# Side-chain swaps in a minibinder against S-adenosylmethionine decarboxylase

The target is the S-adenosylmethionine decarboxylase proenzyme from Nitrososphaerota.

Target sequence: MVWHHLMLDLYGCKLETLGDKSLARRIFKDLSRIIDLRMITEPVIIYYSGERDSSSGEGVSGFVIVAESHLSIHTDLRTNFASIDVYSCKEFDAEVVERYLIKVFGAERVERRFFLRGLKRSEVKSEVERQ

Starting binder: GEPKSPEEAVRQAVAKARRIFADKDVTVVEAALKNREGEAEVEITLQRPDGSRFVYIFQDEAVQKFLGKEKRLRFN

Structure prediction before any mutation:
Amino acid sequence: MVWHHLMLDLYGCKLETLGDKSLARRIFKDLSRIIDLRMITEPVIIYYSGERDSSSGEGVSGFVIVAESHLSIHTDLRTNFASIDVYSCKEFDAEVVERYLIKVFGAERVERRFFLRGLKRSEVKSEVERQ
Amino acid sequence: GEPKSPEEAVRQAVAKARRIFADKDVTVVEAALKNREGEAEVEITLQRPDGSRFVYIFQDEAVQKFLGKEKRLRFN
Repeated sequence: MVWHHLMLDLYGCKLETLGDKSLARRIFKDLSRIIDLRMITEPVIIYYSGERDSSSGEGVSGFVIVAESHLSIHTDLRTNFASIDVYSCKEFDAEVVERYLIKVFGAERVERRFFLRGLKRSEVKSEVERQ
Repeated sequence: GEPKSPEEAVRQAVAKARRIFADKDVTVVEAALKNREGEAEVEITLQRPDGSRFVYIFQDEAVQKFLGKEKRLRFN
């Protein structure tokens, strides 16, 4: 068993999508339906407006625990940016997720990372058995 | 399969981008395997009918194994 980790960095997003907590909640529900994940908590979603000198900026931060791991969204209104994680031990169609999120945010530039994690778990063997 | 060359990695990434944007009126005009801040990536440029351009950057384990390599493809 390995974890599948899709990371999307979306730039040039439509401003109206970046401060909307209700949209973030809808995205979690839509993603769970699209890739057949089961939300096992209520989403935690906040709007954060940093202090004048805060490097955090201003935006929505949210996450939800799914049976398979988690989903998260973080936006930055000052840079028209959204960052999304889909992390699951269940295999999912990353391309469908990407199409959905790119459309929702209207991104003009996309950076996509997809990696498997926990690969060395299958390599655990007793050194005594080899000696 | 897993790409055996920088060119194959670029072409596979382009194929994925074409599937992602299949229902949009865009075309891939250029794709480049390049290195940025210690990571390998394929930068794919798509063009809309009005001539405006849109960038999709693709990274995964297959692309990363070509860290230090470069390759550029251009399309009609």

All structures and binding effects here are computed rather than measured, so they may be mistaken.

## The binder's first helix and the loop after its third strand

The first variant makes the binder swaps Arg19His and Glu61Ile. Arg19, in the first helix, forms a salt bridge with target Glu95, while Glu61, in a loop, rests on target Phe115 and hydrogen-bonds to the Leu116 backbone. Predicted binding is weaker, so the starting design remains the baseline. The variant cannot be placed reliably on the target. Both swaps may remove useful polar contacts, but their effects cannot be separated.

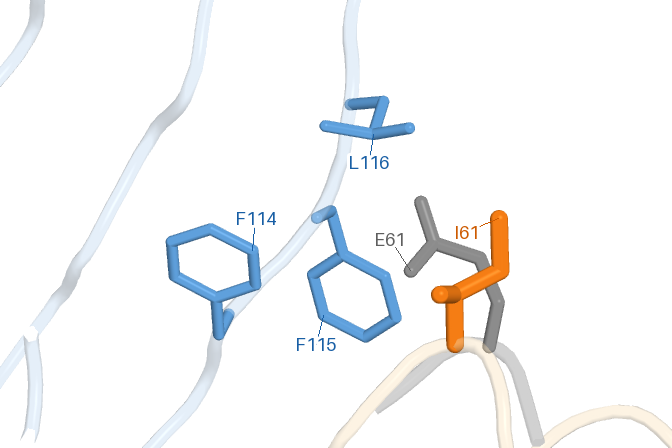
Glu61Ile beside target Phe114, Phe115 and Leu116, with the old side chain gray, the new one orange and target residues blue. Throughout, dashed lines are the polar contacts of just the one model drawn; the description keeps to bonds found in a majority of the models.

Arg36Asp comes with Gln59Trp. Binder Arg36 lies near the like-charged target Arg113; Gln59 packs against and hydrogen-bonds to that arginine, and pairs its backbone with target Arg112 and Phe114. This variant underperforms in silico and has no dependable binding geometry. Any relief of charge repulsion is perhaps outweighed by replacing glutamine's amide with a bulky ring.

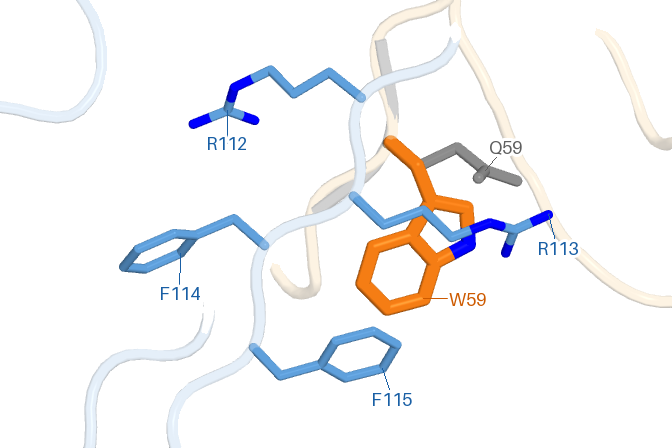
Gln59Trp alongside target residues Arg112 through Phe115.

Arg19Lys and Glu61Arg alter the salt bridge to target Glu95 and the contacts with target Phe115 and Leu116. The prediction is essentially unchanged, and the baseline stays. Lys19 only grazes target Glu95 and Arg99, and Arg61 approaches the like-charged target Arg130. Binder Lys16 now bridges to Glu95, which may compensate.

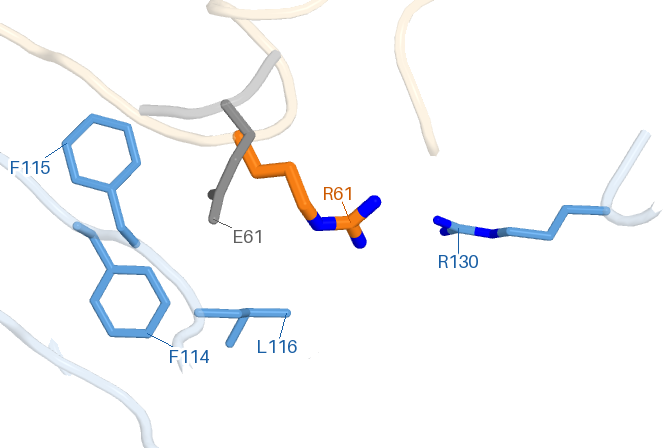
Glu61Arg with target Phe114, Phe115, Leu116 and Arg130.

Ile20Val shortens a helix residue lying against target Glu95, Glu98 and Arg99, while Lys24Phe replaces a loop residue with no lasting target contact. The pair comes out far ahead in the prediction and becomes the baseline. Val20 still packs against Glu95 and Glu98, and its backbone hydrogen-bonds to Arg99. Phe24 covers target Ile102 and Lys103. Binder Asp23 gains a salt bridge to Lys103, and binder Arg19 and Gln64 settle against target Glu95 and Phe115, respectively. The ring plausibly buries nonpolar surface while valine eases the fit between helices, though neither swap is tested alone.

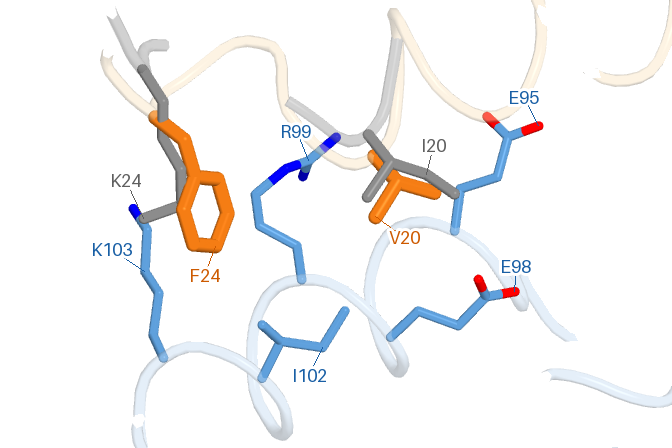
Ile20Val and Lys24Phe facing target Glu95, Glu98, Arg99, Ile102 and Lys103.

Next come Arg19Gly and Asp60Met. Arg19 now contacts target Glu95 and Arg99, whereas Asp60 only brushes target Arg112, Phe114 and Phe115. By the model, this variant is much less likely to bind, and no trustworthy arrangement of the complex emerges. Glycine offers nothing to pack against Glu95, and its flexibility may destabilize the helix.

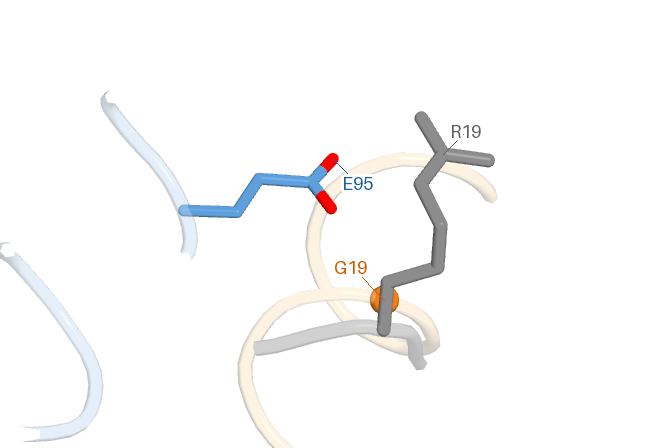
Arg19Gly opposite target Glu95.

## The binder's sheet and its surroundings

Phe54Tyr and Tyr56Glu both fall in the binder's third strand. Phe54 leans on target Glu108 and Val110; Tyr56 lies over target Val110 and Arg112 and hydrogen-bonds to Glu98. Predicted binding is far weaker, with the binder's position left uncertain. A likely cause is that Glu56 gives up aromatic packing and brings negative charge toward Glu98, although the added hydroxyl at 54 may contribute.

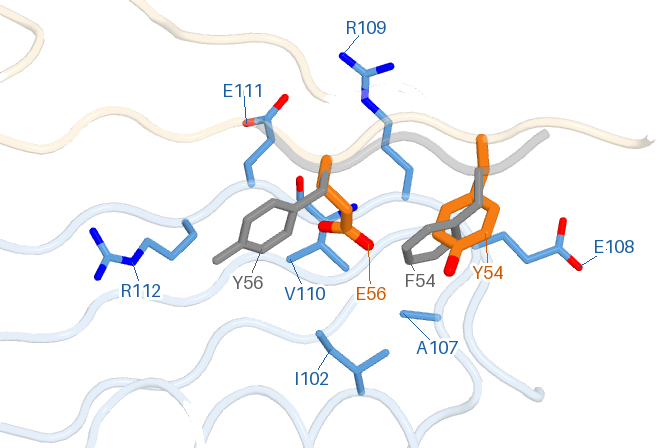
Tyr56Glu and Phe54Tyr, superimposed on the baseline's pose, near target Ile102 and Ala107 through Arg112.

Arg36Glu and Gln59Glu introduce two acids. In this baseline Arg36 sits near target Arg109, and Gln59 hydrogen-bonds to target Arg112, Arg113 and Phe114. The variant falls far behind in the prediction. Glu36 finds no steady partner, while Glu59 keeps the backbone bonds, forms a salt bridge with Arg113 and touches target Phe115. These favorable-looking contacts do not explain the loss.

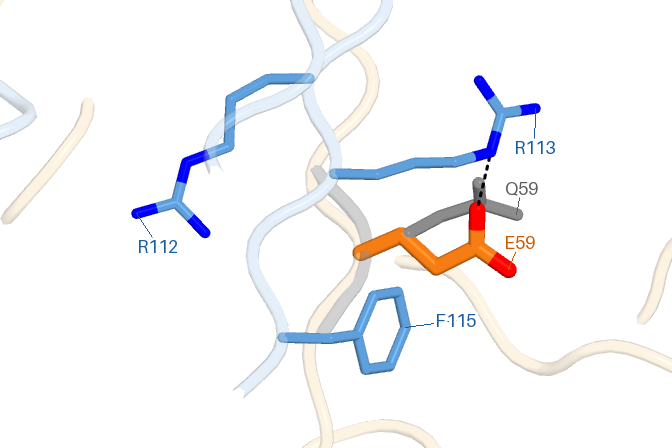
Gln59Glu among target Arg112, Arg113 and Phe115.

Ala40Pro, in the second strand, and Ala62Glu, in a loop, change binder residues that make no sustained contact with the target. The variant performs on a par with the baseline in silico and is not kept. Neither new side chain engages the target, which probably explains the tie, despite some rearranged contacts along the third strand and at Gln59.

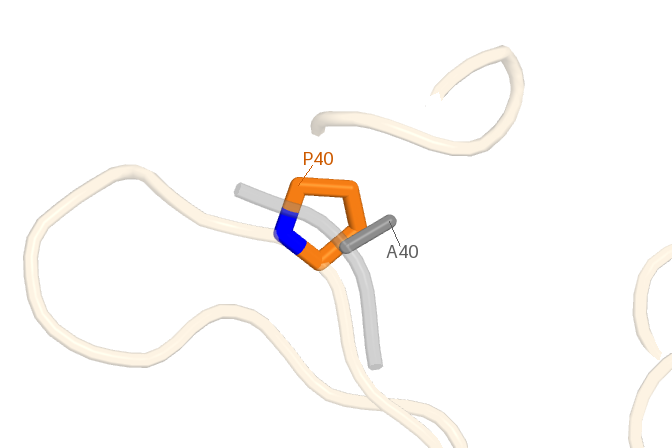
Ala40Pro, with no target residue near enough to draw.

Val20His and Gln59Ser change the valine against target Glu95 and Glu98 and the glutamine against target Arg113. The model rates binding as much less likely and cannot settle on a placement. Histidine may be too large for the space between the helices, and serine too short to reproduce glutamine's side-chain contacts.

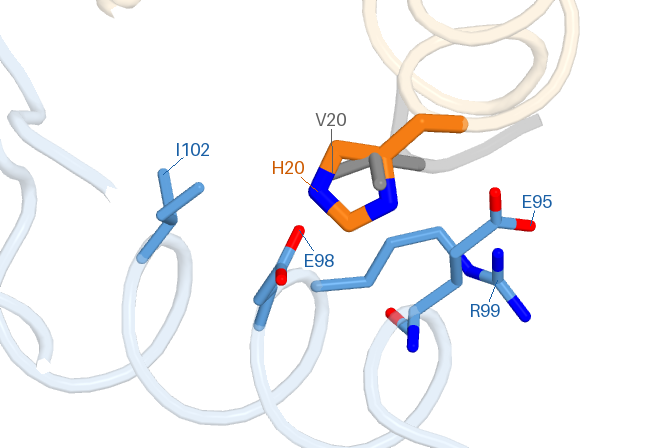
Val20His near target Glu95, Glu98, Arg99 and Ile102.

Phe21Trp enlarges the helix residue touching target Ile102. With it, Ile57Leu reshapes a strand residue that rests on target Glu111 and pairs with the Val110 and Arg112 backbone. The combination underperforms in silico. Trp21 reaches target Val110 as well as Ile102, and Leu57 preserves the old contacts, but binder Val20 loses its bond to target Arg99 and binder Gln64 leaves target Phe115. The larger ring may shift the helix, and leucine, unbranched at its beta carbon, may suit a strand less well.

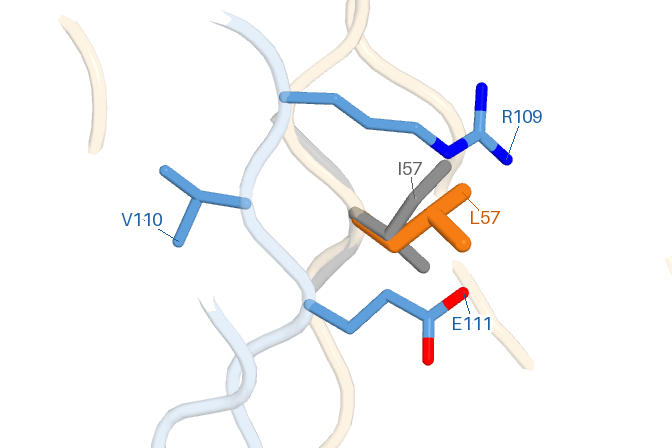
Ile57Leu across from target Arg109, Val110 and Glu111.

Phe58Trp and Gln59Trp replace neighbors lying against target Arg112 and Arg113, respectively. Predicted binding weakens. Both tryptophans keep those partners, and Trp59 adds packing with target Phe115, but its backbone bond to target Phe114 disappears, as does binder Gln64's contact with Phe115. The extra bulk may disturb the end of the strand pairing.

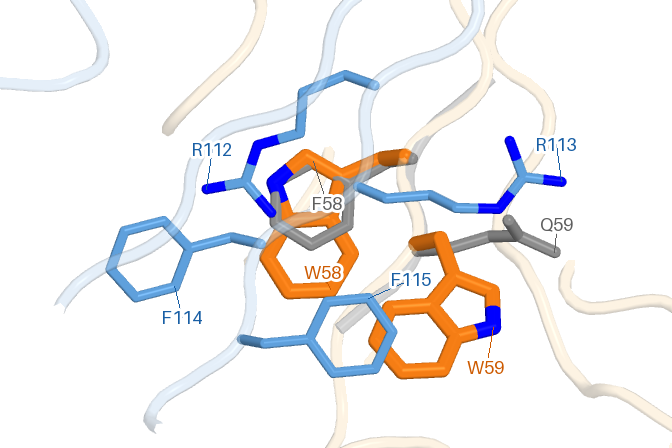
Gln59Trp and Phe58Trp along target Arg112 through Phe115.

## Where helix packing and strand pairing meet

Val20Ile restores the starting residue opposite target Glu95 and Glu98, and Phe54His changes the ring on target Glu108 and Val110. This variant comes out far behind in the prediction. Ile20 retains the packing but lacks the backbone bond to target Arg99. His54 hydrogen-bonds to the backbone of target Ala107 and Glu108 but leaves Val110. Binder Arg19, Gln59 and Gln64 also lose contacts, and gains at Val55 and Asp60 apparently do not make up the difference.

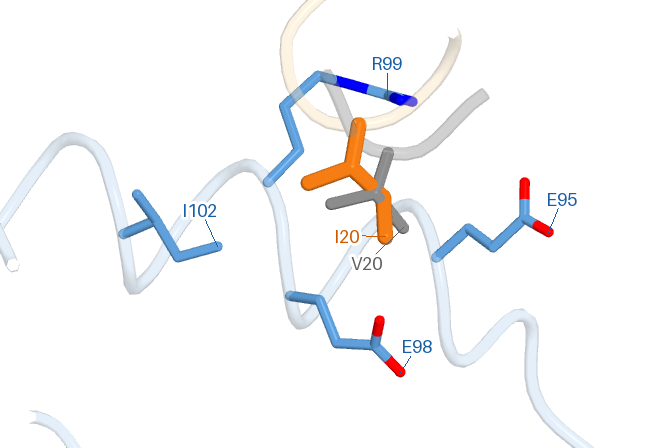
Val20Ile, from the variant with Phe54His, beside target Glu95, Glu98, Arg99 and Ile102.

Val20Ile is now paired with Phe54Asn, altering the same contacts with the target's helix and strand. Predicted binding is again much weaker. Ile20 lacks the bond to target Arg99, and Asn54 trades the ring's packing for a hydrogen bond to the target Ala107 backbone. A polar residue may be a poor substitute here, since it must shed water to make that bond.

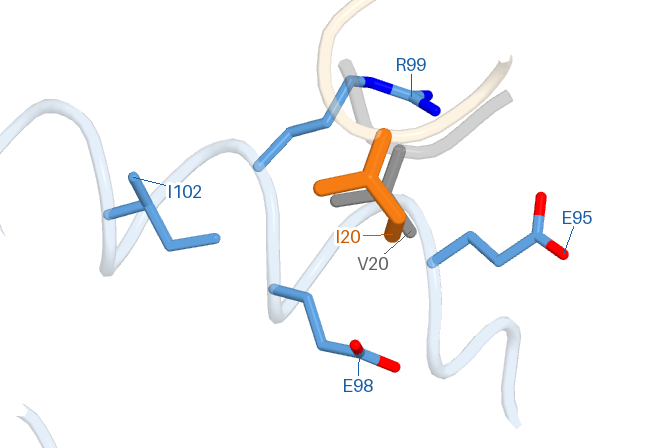
Val20Ile, from the variant with Phe54Asn, facing target Glu95, Glu98, Arg99 and Ile102.

Another variant combines Val20Ile, opposite target Glu95 and Glu98, with Ile57Thr, at the residue resting on target Glu111. It underperforms greatly in silico. Thr57 keeps the strand contacts, while Ile20 packs against target Arg99 without the backbone bond and binder Arg19 stops packing against Glu95. Three large losses sharing Ile20 suggest that its extra carbon fits poorly, though each includes a second swap that could be responsible.

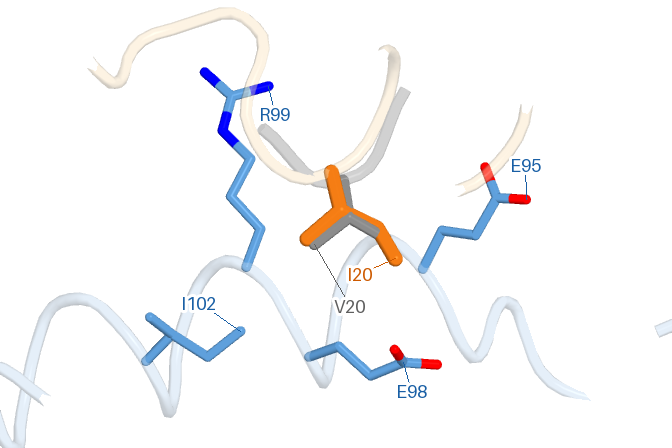
Val20Ile, from the variant with Ile57Thr, near target Glu95, Glu98, Arg99 and Ile102.

Lys16Thr changes a helix residue that just skims target Glu95, and Phe58Ile removes the ring lying on target Arg112. By the model, the variant is more likely to bind, and both swaps enter the baseline. Thr16 packs against Glu95, while Ile58 touches Arg112 only lightly. Binder Asp23, Ile57 and Asp60 gain packing with target Arg99, Arg109 and Arg112, respectively, although Gln59 loses its bond to target Phe114 and Gln64 leaves target Phe115. Smaller side chains may let their neighbors sit closer.

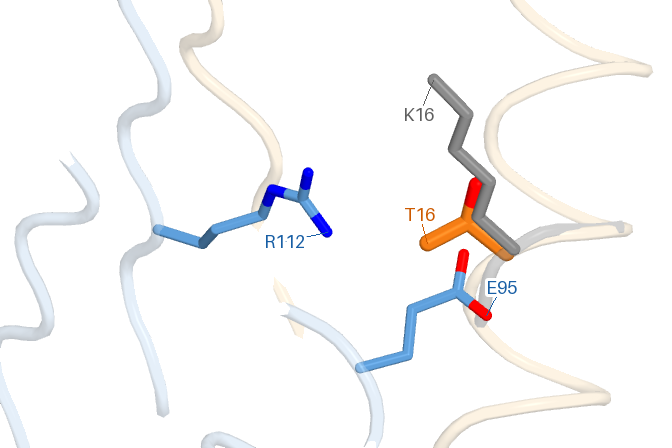
Lys16Thr with target Glu95 and Arg112.

Arg19Leu replaces the arginine that bridges to target Glu95, and Phe54Ile the ring against target Glu108. Predicted binding is stronger, making this the new baseline. Leu19 keeps the packing with Glu95 and the backbone bond to target Arg99, so the salt bridge appears dispensable. Ile54 makes only glancing contact with target Ala107 and Glu108, and the strand's packing against target Arg109 is lost. Contacts alone do not explain the gain; leucine's preference for helices and isoleucine's for strands might.

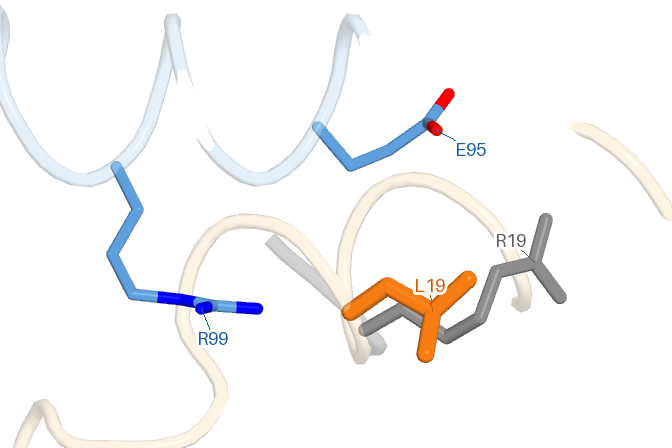
Arg19Leu next to target Glu95 and Arg99.

## The target's helix and the flank of its strand

Val20Lys and Phe24Asp put charges where valine meets target Glu95 and Glu98 and phenylalanine covers target Ile102 and Lys103. The prediction puts this variant far behind. Lys20 forms salt bridges with both glutamates but also approaches the positive target Arg112, and Asp24 makes no stable contact. Binder Thr16 and Leu19 lose their hold on the target helix. The new bridges probably cannot repay the lost nonpolar packing.

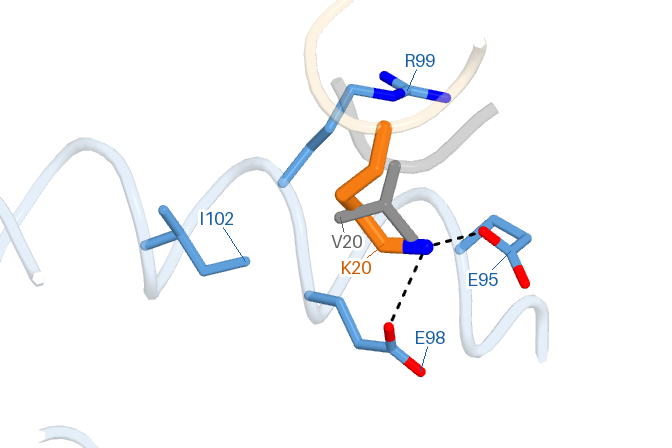
Val20Lys among target Glu95, Glu98, Arg99 and Ile102.

Leu19Asp and Phe21Val change the helix residues resting on target Glu95 and Ile102, respectively. The model finds binding less likely. Asp19 keeps leucine's contacts but sets one acid beside another, and Val21 no longer reaches Ile102. Either effect could account for the decline.

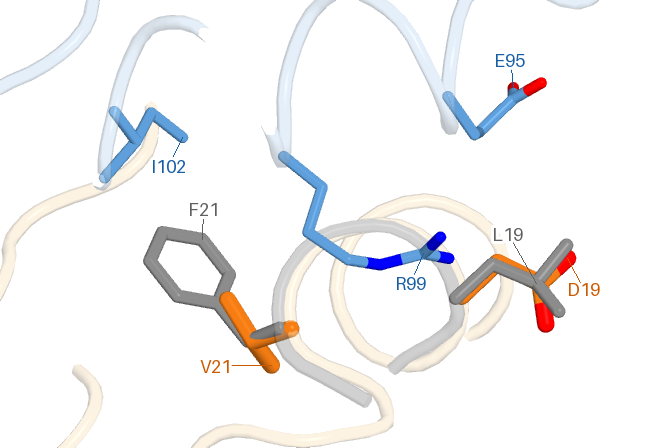
Leu19Asp and Phe21Val opposite target Glu95, Arg99 and Ile102.

Glu39Ile and Gln47Glu lie in the binder's second strand, where Glu39 forms a salt bridge with target Arg113 and Gln47 has no regular target partner. Predicted binding is about the same, and the baseline stands. Ile39 merely brushes Arg113, Glu47 stays out of contact, and binder Ile58 and Asp60 lose their packing against target Arg112. The bridge seems to contribute little.

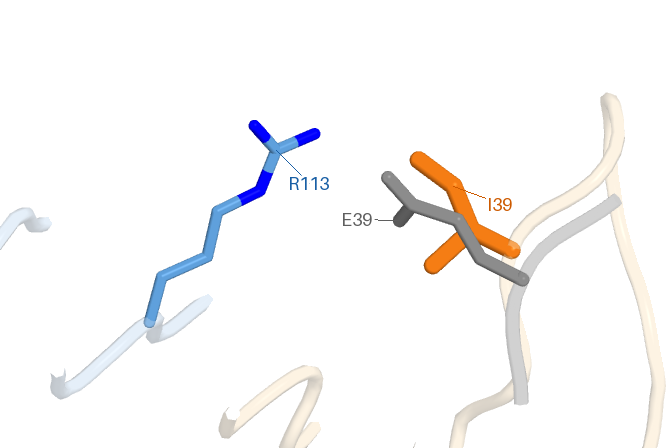
Glu39Ile beside target Arg113.

## The whole interface

The best design carries Lys16Thr, Arg19Leu, Ile20Val, Lys24Phe, Phe54Ile and Phe58Ile. It comes out far ahead of the start in the prediction, and its interface is modelled with confidence.

Final binder: GEPKSPEEAVRQAVATARLVFADFDVTVVEAALKNREGEAEVEITLQRPDGSRIVYIIQDEAVQKFLGKEKRLRFN

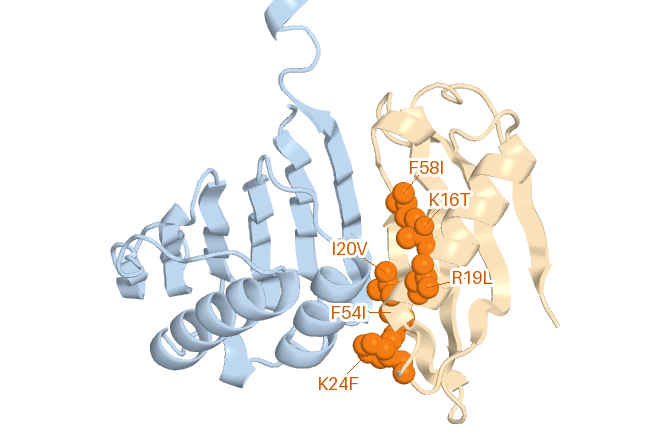
The final complex, with the target pale blue, the binder pale orange and side chains that differ from the start as orange spheres.

Because every variant holds two swaps, preferences at single positions remain inferences. Against the target helix from Glu95 to Lys103, the predictions favor a largely nonpolar binder face: compact Thr16 and Val20, aliphatic Leu19, and phenylalanines at 21 and 24 covering target Ile102. At the edge, binder Asp23 supplies a salt bridge to target Lys103.

Along the target strand from Glu108 to Phe114, they favor backbone pairing through binder Val55, Ile57, Gln59 and Glu61, with beta-branched, nonpolar side chains at 54, 57 and 58. Binder Tyr56 links the two surfaces, lying on target Val110 and Arg112 while hydrogen-bonding to Glu98. Binder Asp60 bridges to target Arg112, and Gln59 offers a neutral amide to target Arg113; every variant replacing that glutamine falls behind.

The predictions disfavor variants with residues larger than valine at binder position 20, glycine or aspartate at 19, polar replacements at 54, 56 or 57, or tryptophan at 21, 58 or 59. Overall, they favor snug packing and an intact strand pairing over added salt bridges, even on this highly charged surface.